The binder covered a surface of bacterial glutaredoxin made largely of loops, where an exposed aromatic ring lay among acidic and basic side chains and stretches of accessible backbone. The binder was an antibody Fv, and its heavy and light chains are each numbered sequentially here. All structures and binding effects described below were computed, and none was measured.

Target sequence: MANIILYSADFCGDCRTLRAWMDREGIPYEHRDIRKHPEYAAELEEKTGKQGVPYLIIDGEWKRGYEPGRAFTETFARSLFGL

Starting design: VH: QVQLVQSGAEVKKPGSSVKVSCKASGGTLDDSVVGWVRQAPGQGLEWVGSVLPYDGETNYARKFQGRVTITADKSSNIAYMELTSLRFEDTAVYYCARSNGSSFYFYGGEYYPAFGVWGQGTTVTVSS VL: QSALTQPPSASGSPGQSVTISCTGTYNKVGRLKFSSWYQQHAGKVPKLMIFEVNYRPSGVPDRFSGSKSGNTASLTVSGLQAEDEADYYCSSLGDPKGRLVFGGGTKLTVL

Predicted starting complex, target first:
């Protein structure tokens, strides 16, 4: 089973869409809310250079969960998981 | 896809107030930052303030603190900027603008909008 | 002085490259990593050309590029064309509370 960690914030539309899709697909994950937990925001910035959400760790690999300036799509979501 | 349409031009007297509206269509404001940027005749761009429609959190430029109120009504998809105690130097075009979805970021609990969608502007003239 | 300083003008001939600078006086960590650039033709609304230092929104030609070094962000327009003649504004953080500021603008003239 893949070990999945998701950095997100509730105000973020892409985050809400990705989480809804992951929940619908039955993909389990550890949720790290960066607005409620500043330590997760700091960790995200240290590893990626910014507090950009959504961001994932999938089996230890850090993956950006958005495309800068582009709308979130299910096709993009599947690509994050190799589907 | 999101378009922003602002209310019409206003002529106001010194000491009065103006409230400019900014209606979004083709998408929601709930996933963005809405900002207000003004431009006086022959001058550059000046950020007035912003609102996060999701929870109503605002951030205002120091020079407007105490005179400006920026709000968003999620049910109608309209944002507002109200500027009080108007002065002659407040004469400007006032733009509303929306930060693209995932193109704005938080640092230390503050957001950093990059405004990819702009309203047409509302001319506010302060004249006796 | 503004927290972001731009030259008031810049110029170049068609086909050349022109770089417009934006120098911050706010010295806290991370201030320019959130810099953006806007183009404004006379009588038109501003258009976002670059955000977060070097990302281009969809529809912006790749001859527009952004960079930063130290406390200076830069916009480079390569292959200069007549329609690039416009005012260009940078924006970024203006103080520790994350308040936004615009630079004073640069009028780019295509010779």
């Amino acid at each position: 089973m893949a070990n999945i960690i998701l950095y997100s914030a509730d105000f973020c539309g892409d985050c809400r869409t990705l989480r809804a899709w992951m929940d619908r697909e039955g993909i389990p994950y550890e949720h790290r809310d960066i607005r409620k937990h500043p330590e997760y925001a700091a960790e995200l910035e240290e590893k990626t250079g910014k507090q950009g959400v959504p961001y994932l760790i999938i089996d230890g690999e850090w993956k950006r969960g958005y495309e800068p300036g582009r709308a979130f799509t299910e096709t993009f979501a599947r690509s994050l998981f190799g589907l | 896809q999101v378009q922003l349409v602002q209310s019409g031009a206003e002529v106001k007297k010194p000491g009065s107030s103006v409230k400019v509206s900014c209606k979004a269509s083709g998408g929601t404001l709930d996933d963005s930052v809405v900002g207000w940027v003004r431009q006086a005749p022959g001058q550059g761009l000046e950020w007035v303030g912003s609102v996060l429609p999701y929870d109503g959190e605002t951030n205002y430029a120091r020079k407007f603190q105490g005179r400006v109120t920026i709000t968003a009504d999620k049910s109608s998809n309209i944002a507002y900027m109200e500027l009080t105690s108007l002065r002659f130097e407040d004469t400007a075009v006032y733009y509303c603008a929306r930060s693209n979805g995932s193109s704005f970021y938080f640092y230390g609990g503050e957001y950093y909008p990059a405004f990819g969608v702009w309203g047409q502007g509302t001319t506010v003239t302060v004249s006796s | 002085q503004s927290a972001l300083t731009q030259p008031p003008s810049a110029s170049g001939s068609p086909g050349q490259s022109v770089t417009i600078s934006c120098t911050g006086t706010y010295n806290k960590v991370g201030r320019l990593k959130f810099s953006s650039w806007y183009q404004q033709h006379a009588g038109k609304v501003p258009k976002l050309m670059i955000f977060e230092v070097n990302y281009r929104p969809s529809g912006v030609p790749d001859r527009f590029s952004g960079s930063k070094s130290g406390n200076t962000a830069s916009l480079t327009v390569s292959g200069l064309q007549a329609e690039d003649e416009a005012d260009y504004y940078c924006s970024s953080l203006g103080d520790p509370k994350g308040r936004l500021v615009f630079g004073g603008g640069t009028k780019l003239t295509v010779l």

In the starting model, heavy Leu52, Tyr54, Phe104 and Phe106 gathered around the target's Phe11, while acidic heavy-chain residues paired with the target's Arg16 and Arg35. The light chain covered the neighbouring patch, which included Glu45, Lys50, Arg64 and Pro68.

The first step combined heavy D55E and Y105F. Asp55 had formed a salt bridge with the target's Arg35, and Tyr105 had rested against its Lys50 and Gly52. Predicted binding was essentially unchanged, and the starting design was kept. Glu55 preserved the salt bridge and reached the target's Phe11, while Phe105 lay against its Tyr66. Both replacements conserved much of the original chemistry, which probably made them easy to accommodate.

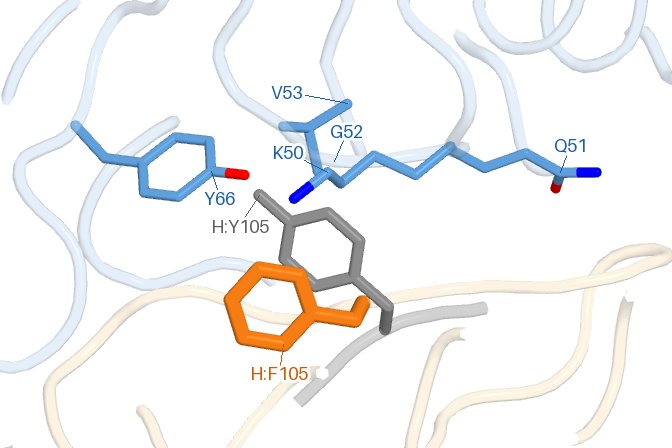
Heavy Y105F near the target's Lys50, Gly52 and Tyr66, with the old side chain in gray, the new one in orange and target residues in blue. Throughout, dashed lines are the polar contacts of just the one model drawn; the description keeps to bonds found in a majority of the models.

Heavy D55A next removed the carboxylate that paired with the target's Arg35. The change was predicted to be harmless, but offered no advantage and was not retained. Ala55 had no lasting contact with the target, and a backbone hydrogen bond appeared between heavy Phe104 and the target's Val53. The salt bridge seemed dispensable, perhaps because heavy Glu57 also engaged Arg35 or because the new bond compensated.

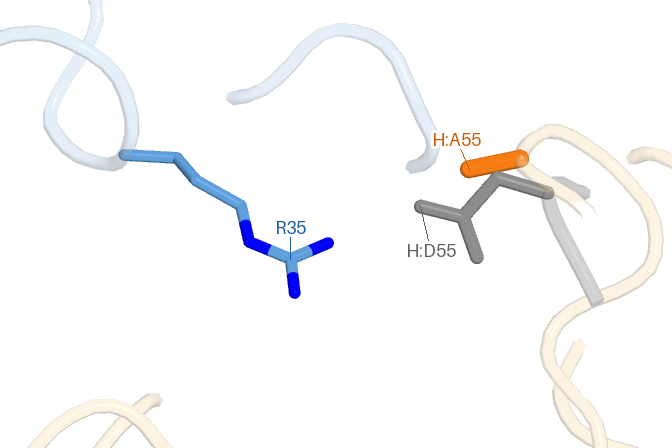
Heavy D55A beside the target's Arg35.

Heavy F106Y and G108N were then made together. Phe106 had packed against the target's Phe11, and Gly108 had only grazed its Gln51. This design ranked level with the start, which remained in place. Tyr106 touched the target's Ile34 and Arg35 as well as Phe11, and Asn108 hydrogen-bonded to Gln51 through both backbone and side chain. Such polar bonds may do little more than replace those already made with water.

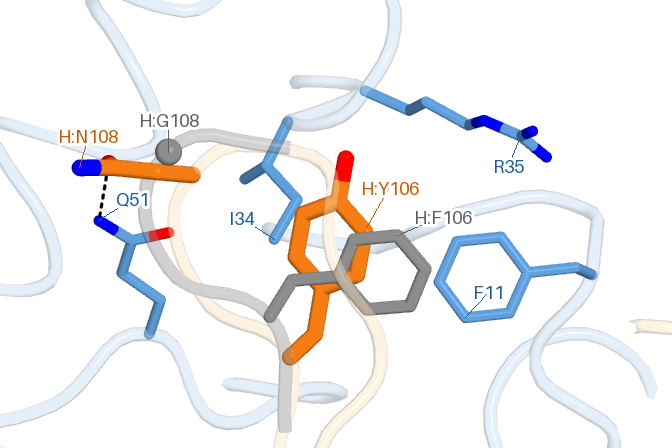
Heavy F106Y and G108N with the target's Phe11, Ile34, Arg35 and Gln51.

Heavy G108L placed a hydrophobic side chain at the same glycine, on the fringe of the target's Gln51. The modelled interaction became neither stronger nor weaker, and the change was set aside. Leu108 found no stable partner on the target, suggesting a peripheral position with room for different side chains.

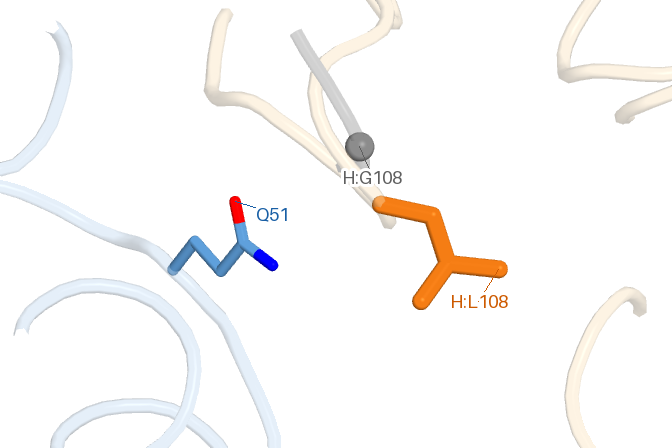
Heavy G108L near the target's Gln51.

The next step made heavy F106Y alone, adding a hydroxyl to the ring that lay on the target's Phe11. There was no clear predicted gain or loss, so the start was still the best design so far. Tyr106 again touched the target's Phe11, Ile34 and Arg35. The shared six-membered ring probably did the useful work, with the hydroxyl merely tolerated.

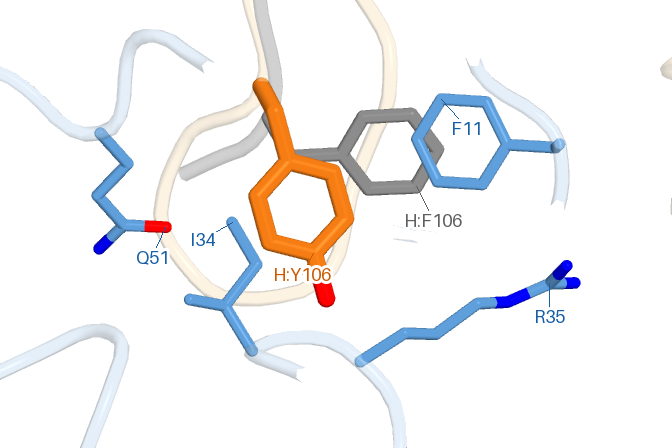
Heavy F106Y among the target's Phe11, Ile34, Arg35 and Gln51.

Heavy D31E was paired with heavy Y105K. Asp31 had brushed the target's Phe11, Gly13 and Arg16, while Tyr105 had lain along its Lys50 and Gly52. The pair brought a large predicted loss and was discarded. The complex could not be modelled reliably, so no new contacts could be assigned. Replacing an aromatic ring with a positive charge near the target's Lys50 was a plausible cause, although the effect of Glu31 could not be separated.

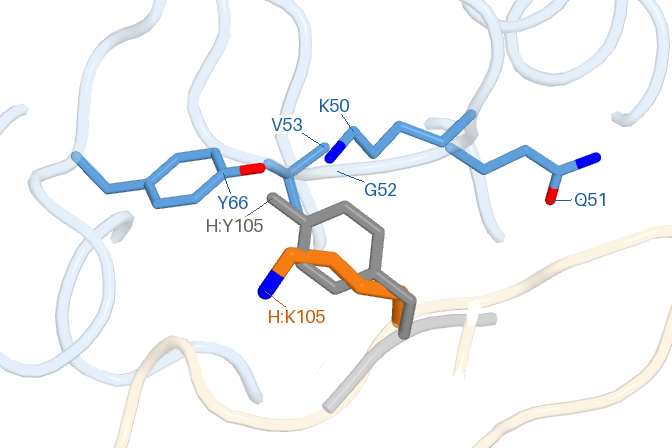
Heavy Y105K with the target's Lys50, Gln51, Gly52, Val53 and Tyr66.

Heavy E57Q and light K33N each exchanged a charge for a neutral amide. Glu57 had made a salt bridge with the target's Arg35, and Lys33 had made one with its Glu45 while hydrogen-bonding to the Gly49 backbone. This design was predicted to bind better and became the best design so far. Gln57 hydrogen-bonded to Arg35, and Asn33 bonded to both partners of the former lysine while packing against the target's Gly49 and Lys50.

Elsewhere, heavy Tyr105 gained a hydrogen bond to the target's Glu45, heavy Asp31 settled against its Gly13 and heavy Phe104 against its Val53. Light Glu52 lost its salt bridge with Lys50. Amides may have preserved the polar contacts at a lower cost of shedding water, but neither change could be credited alone.

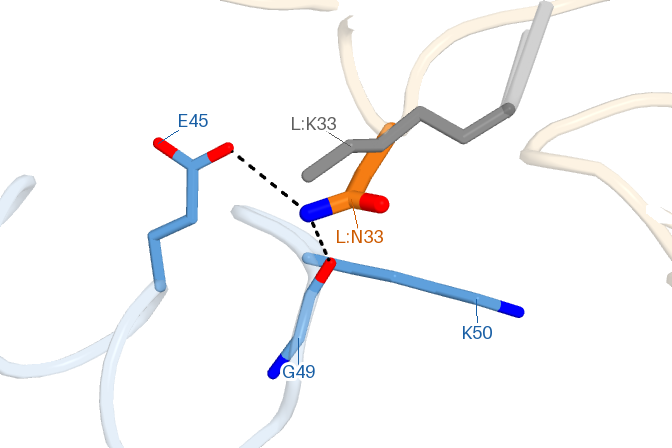
Light K33N with the target's Glu45, Gly49 and Lys50.

On this new background, light Y55R replaced a tyrosine that packed against the target's Lys50 and Pro68 and hydrogen-bonded to its Arg64. The design ranked far lower and was dropped. No trustworthy binding arrangement emerged. Arginine probably suited the site poorly because it removed the ring and brought a positive charge close to two basic target residues.

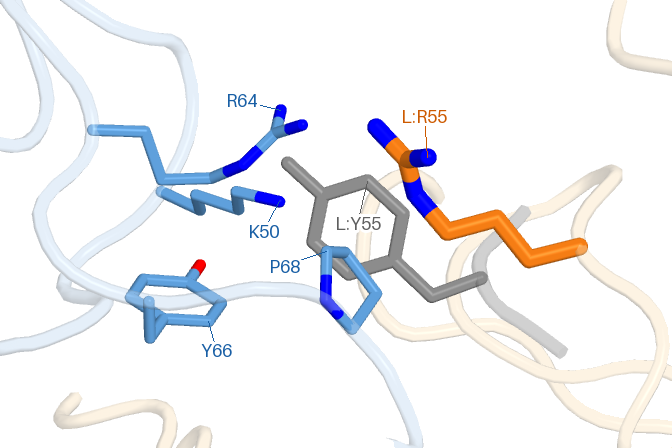
Light Y55R near the target's Lys50, Arg64, Tyr66 and Pro68.

Heavy Y111V shortened a residue in the third heavy-chain binding loop that had made no persistent contact with the target. The modelled interaction became much stronger, and the change was carried forward with heavy E57Q and light K33N. Val111 packed against the target's Phe11. A compact, branched side chain may have fitted into the hydrophobic cluster where tyrosine could not, and may also have helped the loop settle.

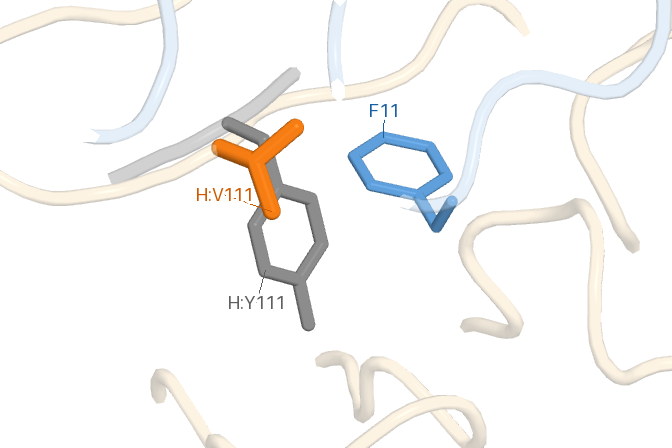
Heavy Y111V beside the target's Phe11.

Heavy Y54H and G101F followed. Tyr54 had covered the target's Asp10 and Phe11, and Gly101 had lightly touched its Cys12 and Asp14. Together they were predicted to be harmful, and neither was kept. His54 retained the tyrosine's partners and Phe101 packed against the target's Gly13 and Asp14, but heavy Ser102 lost its hydrogen bond to the Val53 backbone of the target. Bulk at the glycine may have displaced the adjacent serine, though the smaller, more polar ring at position 54 could also have contributed.

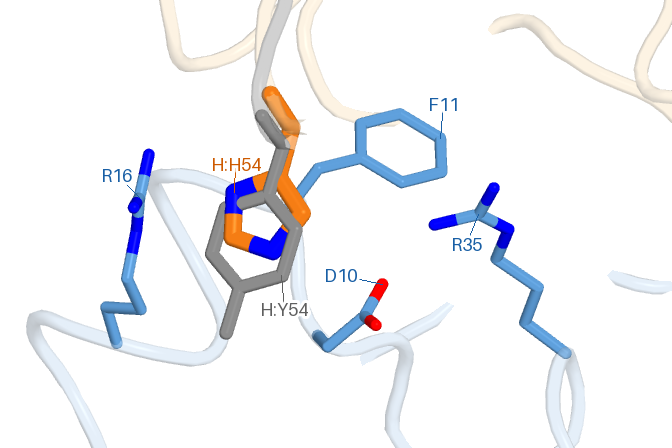
Heavy Y54H with the target's Asp10, Phe11, Arg16 and Arg35.

Heavy V33L and V111I enlarged two valines that both touched the target's Phe11. The result was a predicted loss, and the valines stayed. Both new residues still met Phe11, and Ile111 also reached the target's Arg35. Heavy Phe106 gained packing against the target's Gln51, and light Tyr55 against its Arg64, yet the bond from heavy Ser102 to Val53 disappeared again. One or both larger side chains probably crowded an already filled cluster.

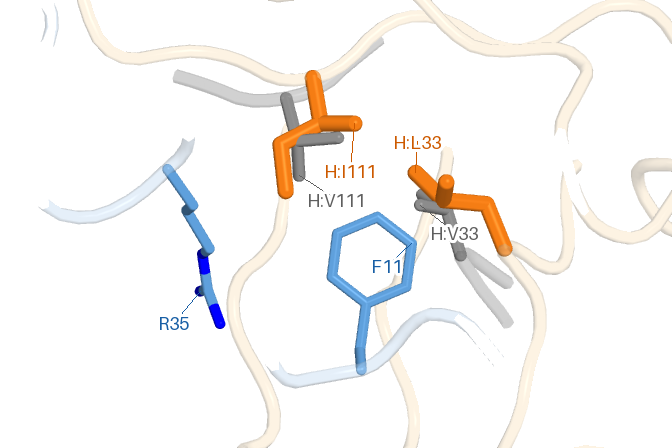
Heavy V111I and V33L near the target's Phe11 and Arg35.

Heavy Y105H and F106H altered adjacent aromatic residues. Tyr105 had hydrogen-bonded to the target's Glu45 and packed against Glu45 and Gln51. Phe106 had contacted its Ala9, Phe11, Ile34 and Arg35, with a backbone hydrogen bond to Gln51. The variant was predicted to bind far worse and was rejected.

His105 made no steady contact, while His106 touched the target's Phe11, Ile34 and Gln51 but lost the backbone bond. Heavy Phe104 left the target's Cys12, and light Asn33 and Asn54 lost their hydrogen bonds to Glu45 and Lys50, respectively, although light Glu52 regained its salt bridge. Smaller, more polar rings probably supported this loop poorly, with consequences for both chains, but their separate shares were unknown.

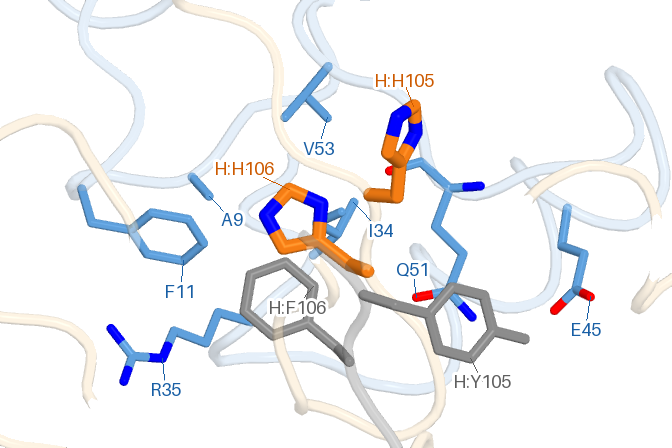
Heavy F106H and Y105H with the target's Ala9, Phe11, Ile34, Arg35, Glu45 and Gln51.

Heavy F106W put a larger ring in place of the phenylalanine seated among the target's Ala9, Phe11, Ile34 and Arg35. The modelled interaction weakened, so Phe106 was retained. Trp106 kept the backbone bond to Gln51 and the contact with Arg35, but exchanged its other partners for the target's Pro38 and Ala41. Heavy Ser102 also lost its bond to Val53. The indole appeared too large for a site that had earlier accepted tyrosine.

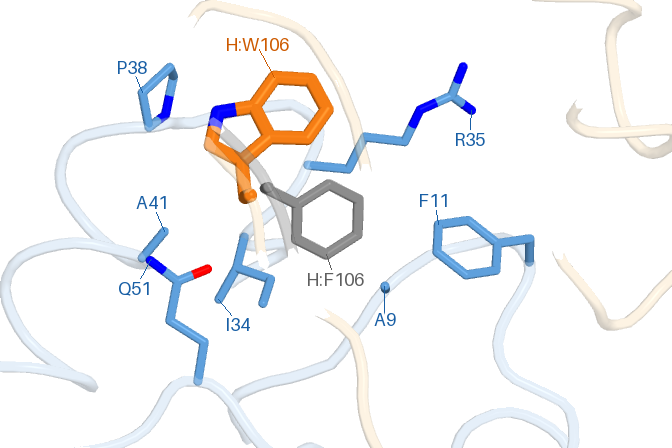
Heavy F106W among the target's Ala9, Phe11, Ile34, Arg35, Pro38 and Ala41.

Light L32D introduced a negative charge where leucine had no regular contact with the target. It ranked lower than the best design so far and was not adopted. Asp32 likewise stayed out of contact, and heavy Phe106 gained packing against the target's Gln51. These contacts did not explain the predicted loss, although repulsion from the target's Glu45 or an altered loop shape was possible.

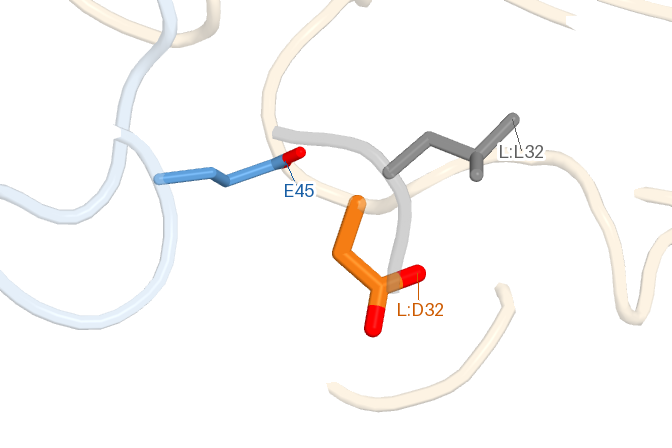
Light L32D and the target's Glu45.

Light N33D was combined with light Y55F. Asn33 had hydrogen-bonded to the target's Glu45 and Gly49 backbone, while Tyr55 had bonded to its Arg64 and packed against Lys50 and Pro68. Predicted binding was worse, and both changes were left out. Asp33 lay against the target's Gly49 and Lys50, and Phe55 kept the ring's packing, but their hydrogen bonds were gone. Heavy Phe104 also lost contact with the target's Cys12. Aspartate lacks the amide's donor group and would tend to repel Glu45, while phenylalanine lacks the hydroxyl, so either could have been responsible.

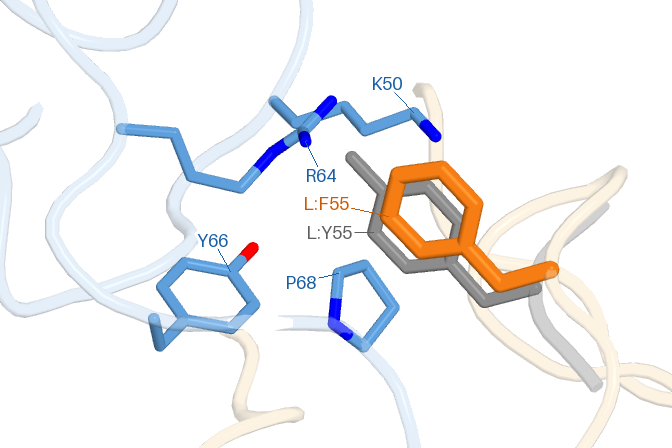
Light Y55F with the target's Lys50, Arg64, Tyr66 and Pro68.

The best design overall carried heavy E57Q, heavy Y111V and light K33N. It ranked far higher than the start, and its interface was modelled with confidence.

Final design: VH: QVQLVQSGAEVKKPGSSVKVSCKASGGTLDDSVVGWVRQAPGQGLEWVGSVLPYDGQTNYARKFQGRVTITADKSSNIAYMELTSLRFEDTAVYYCARSNGSSFYFYGGEVYPAFGVWGQGTTVTVSS VL: QSALTQPPSASGSPGQSVTISCTGTYNKVGRLNFSSWYQQHAGKVPKLMIFEVNYRPSGVPDRFSGSKSGNTASLTVSGLQAEDEADYYCSSLGDPKGRLVFGGGTKLTVL

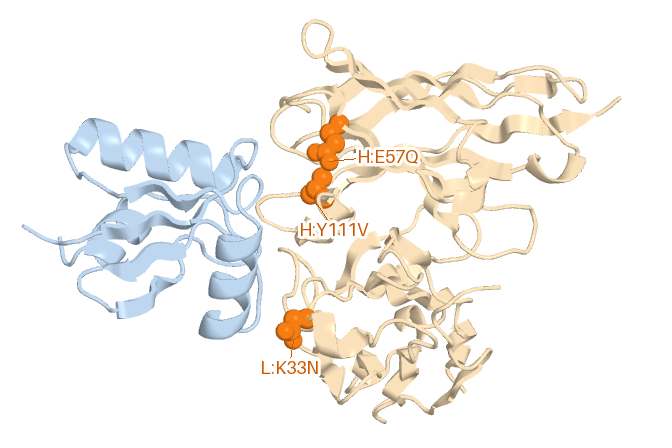
The whole final complex, with the target in pale blue, the binder in pale orange and side chains that differ from the start as orange spheres.

The predictions favored a closely fitted hydrophobic cluster around the target's Phe11, with valines at heavy 33 and 111, leucine at 52, tyrosine at 54 and phenylalanines at 104 and 106. Tyrosine was also tolerated at 106. Around this centre they favored an aromatic residue at heavy 105, neutral amides at heavy 57 and light 33 facing Arg35 and Glu45, and tyrosine at light 55 against Lys50, Arg64 and Pro68. The best model also kept heavy Asp30 paired with Arg16 and heavy Ser102 bonded to the Val53 backbone, whereas heavy 55 and 108 had tolerated varied side chains in the starting design.

The predictions disfavored designs with extra bulk in the Phe11 cluster, histidines at both heavy 105 and 106, new positive charges near the target's Lys50 and Arg64, or aspartate at light 32 or 33, although several of these were tested only in pairs. Overall, a good fit and well-matched hydrogen bonds appeared to count for more than additional contacts or salt bridges.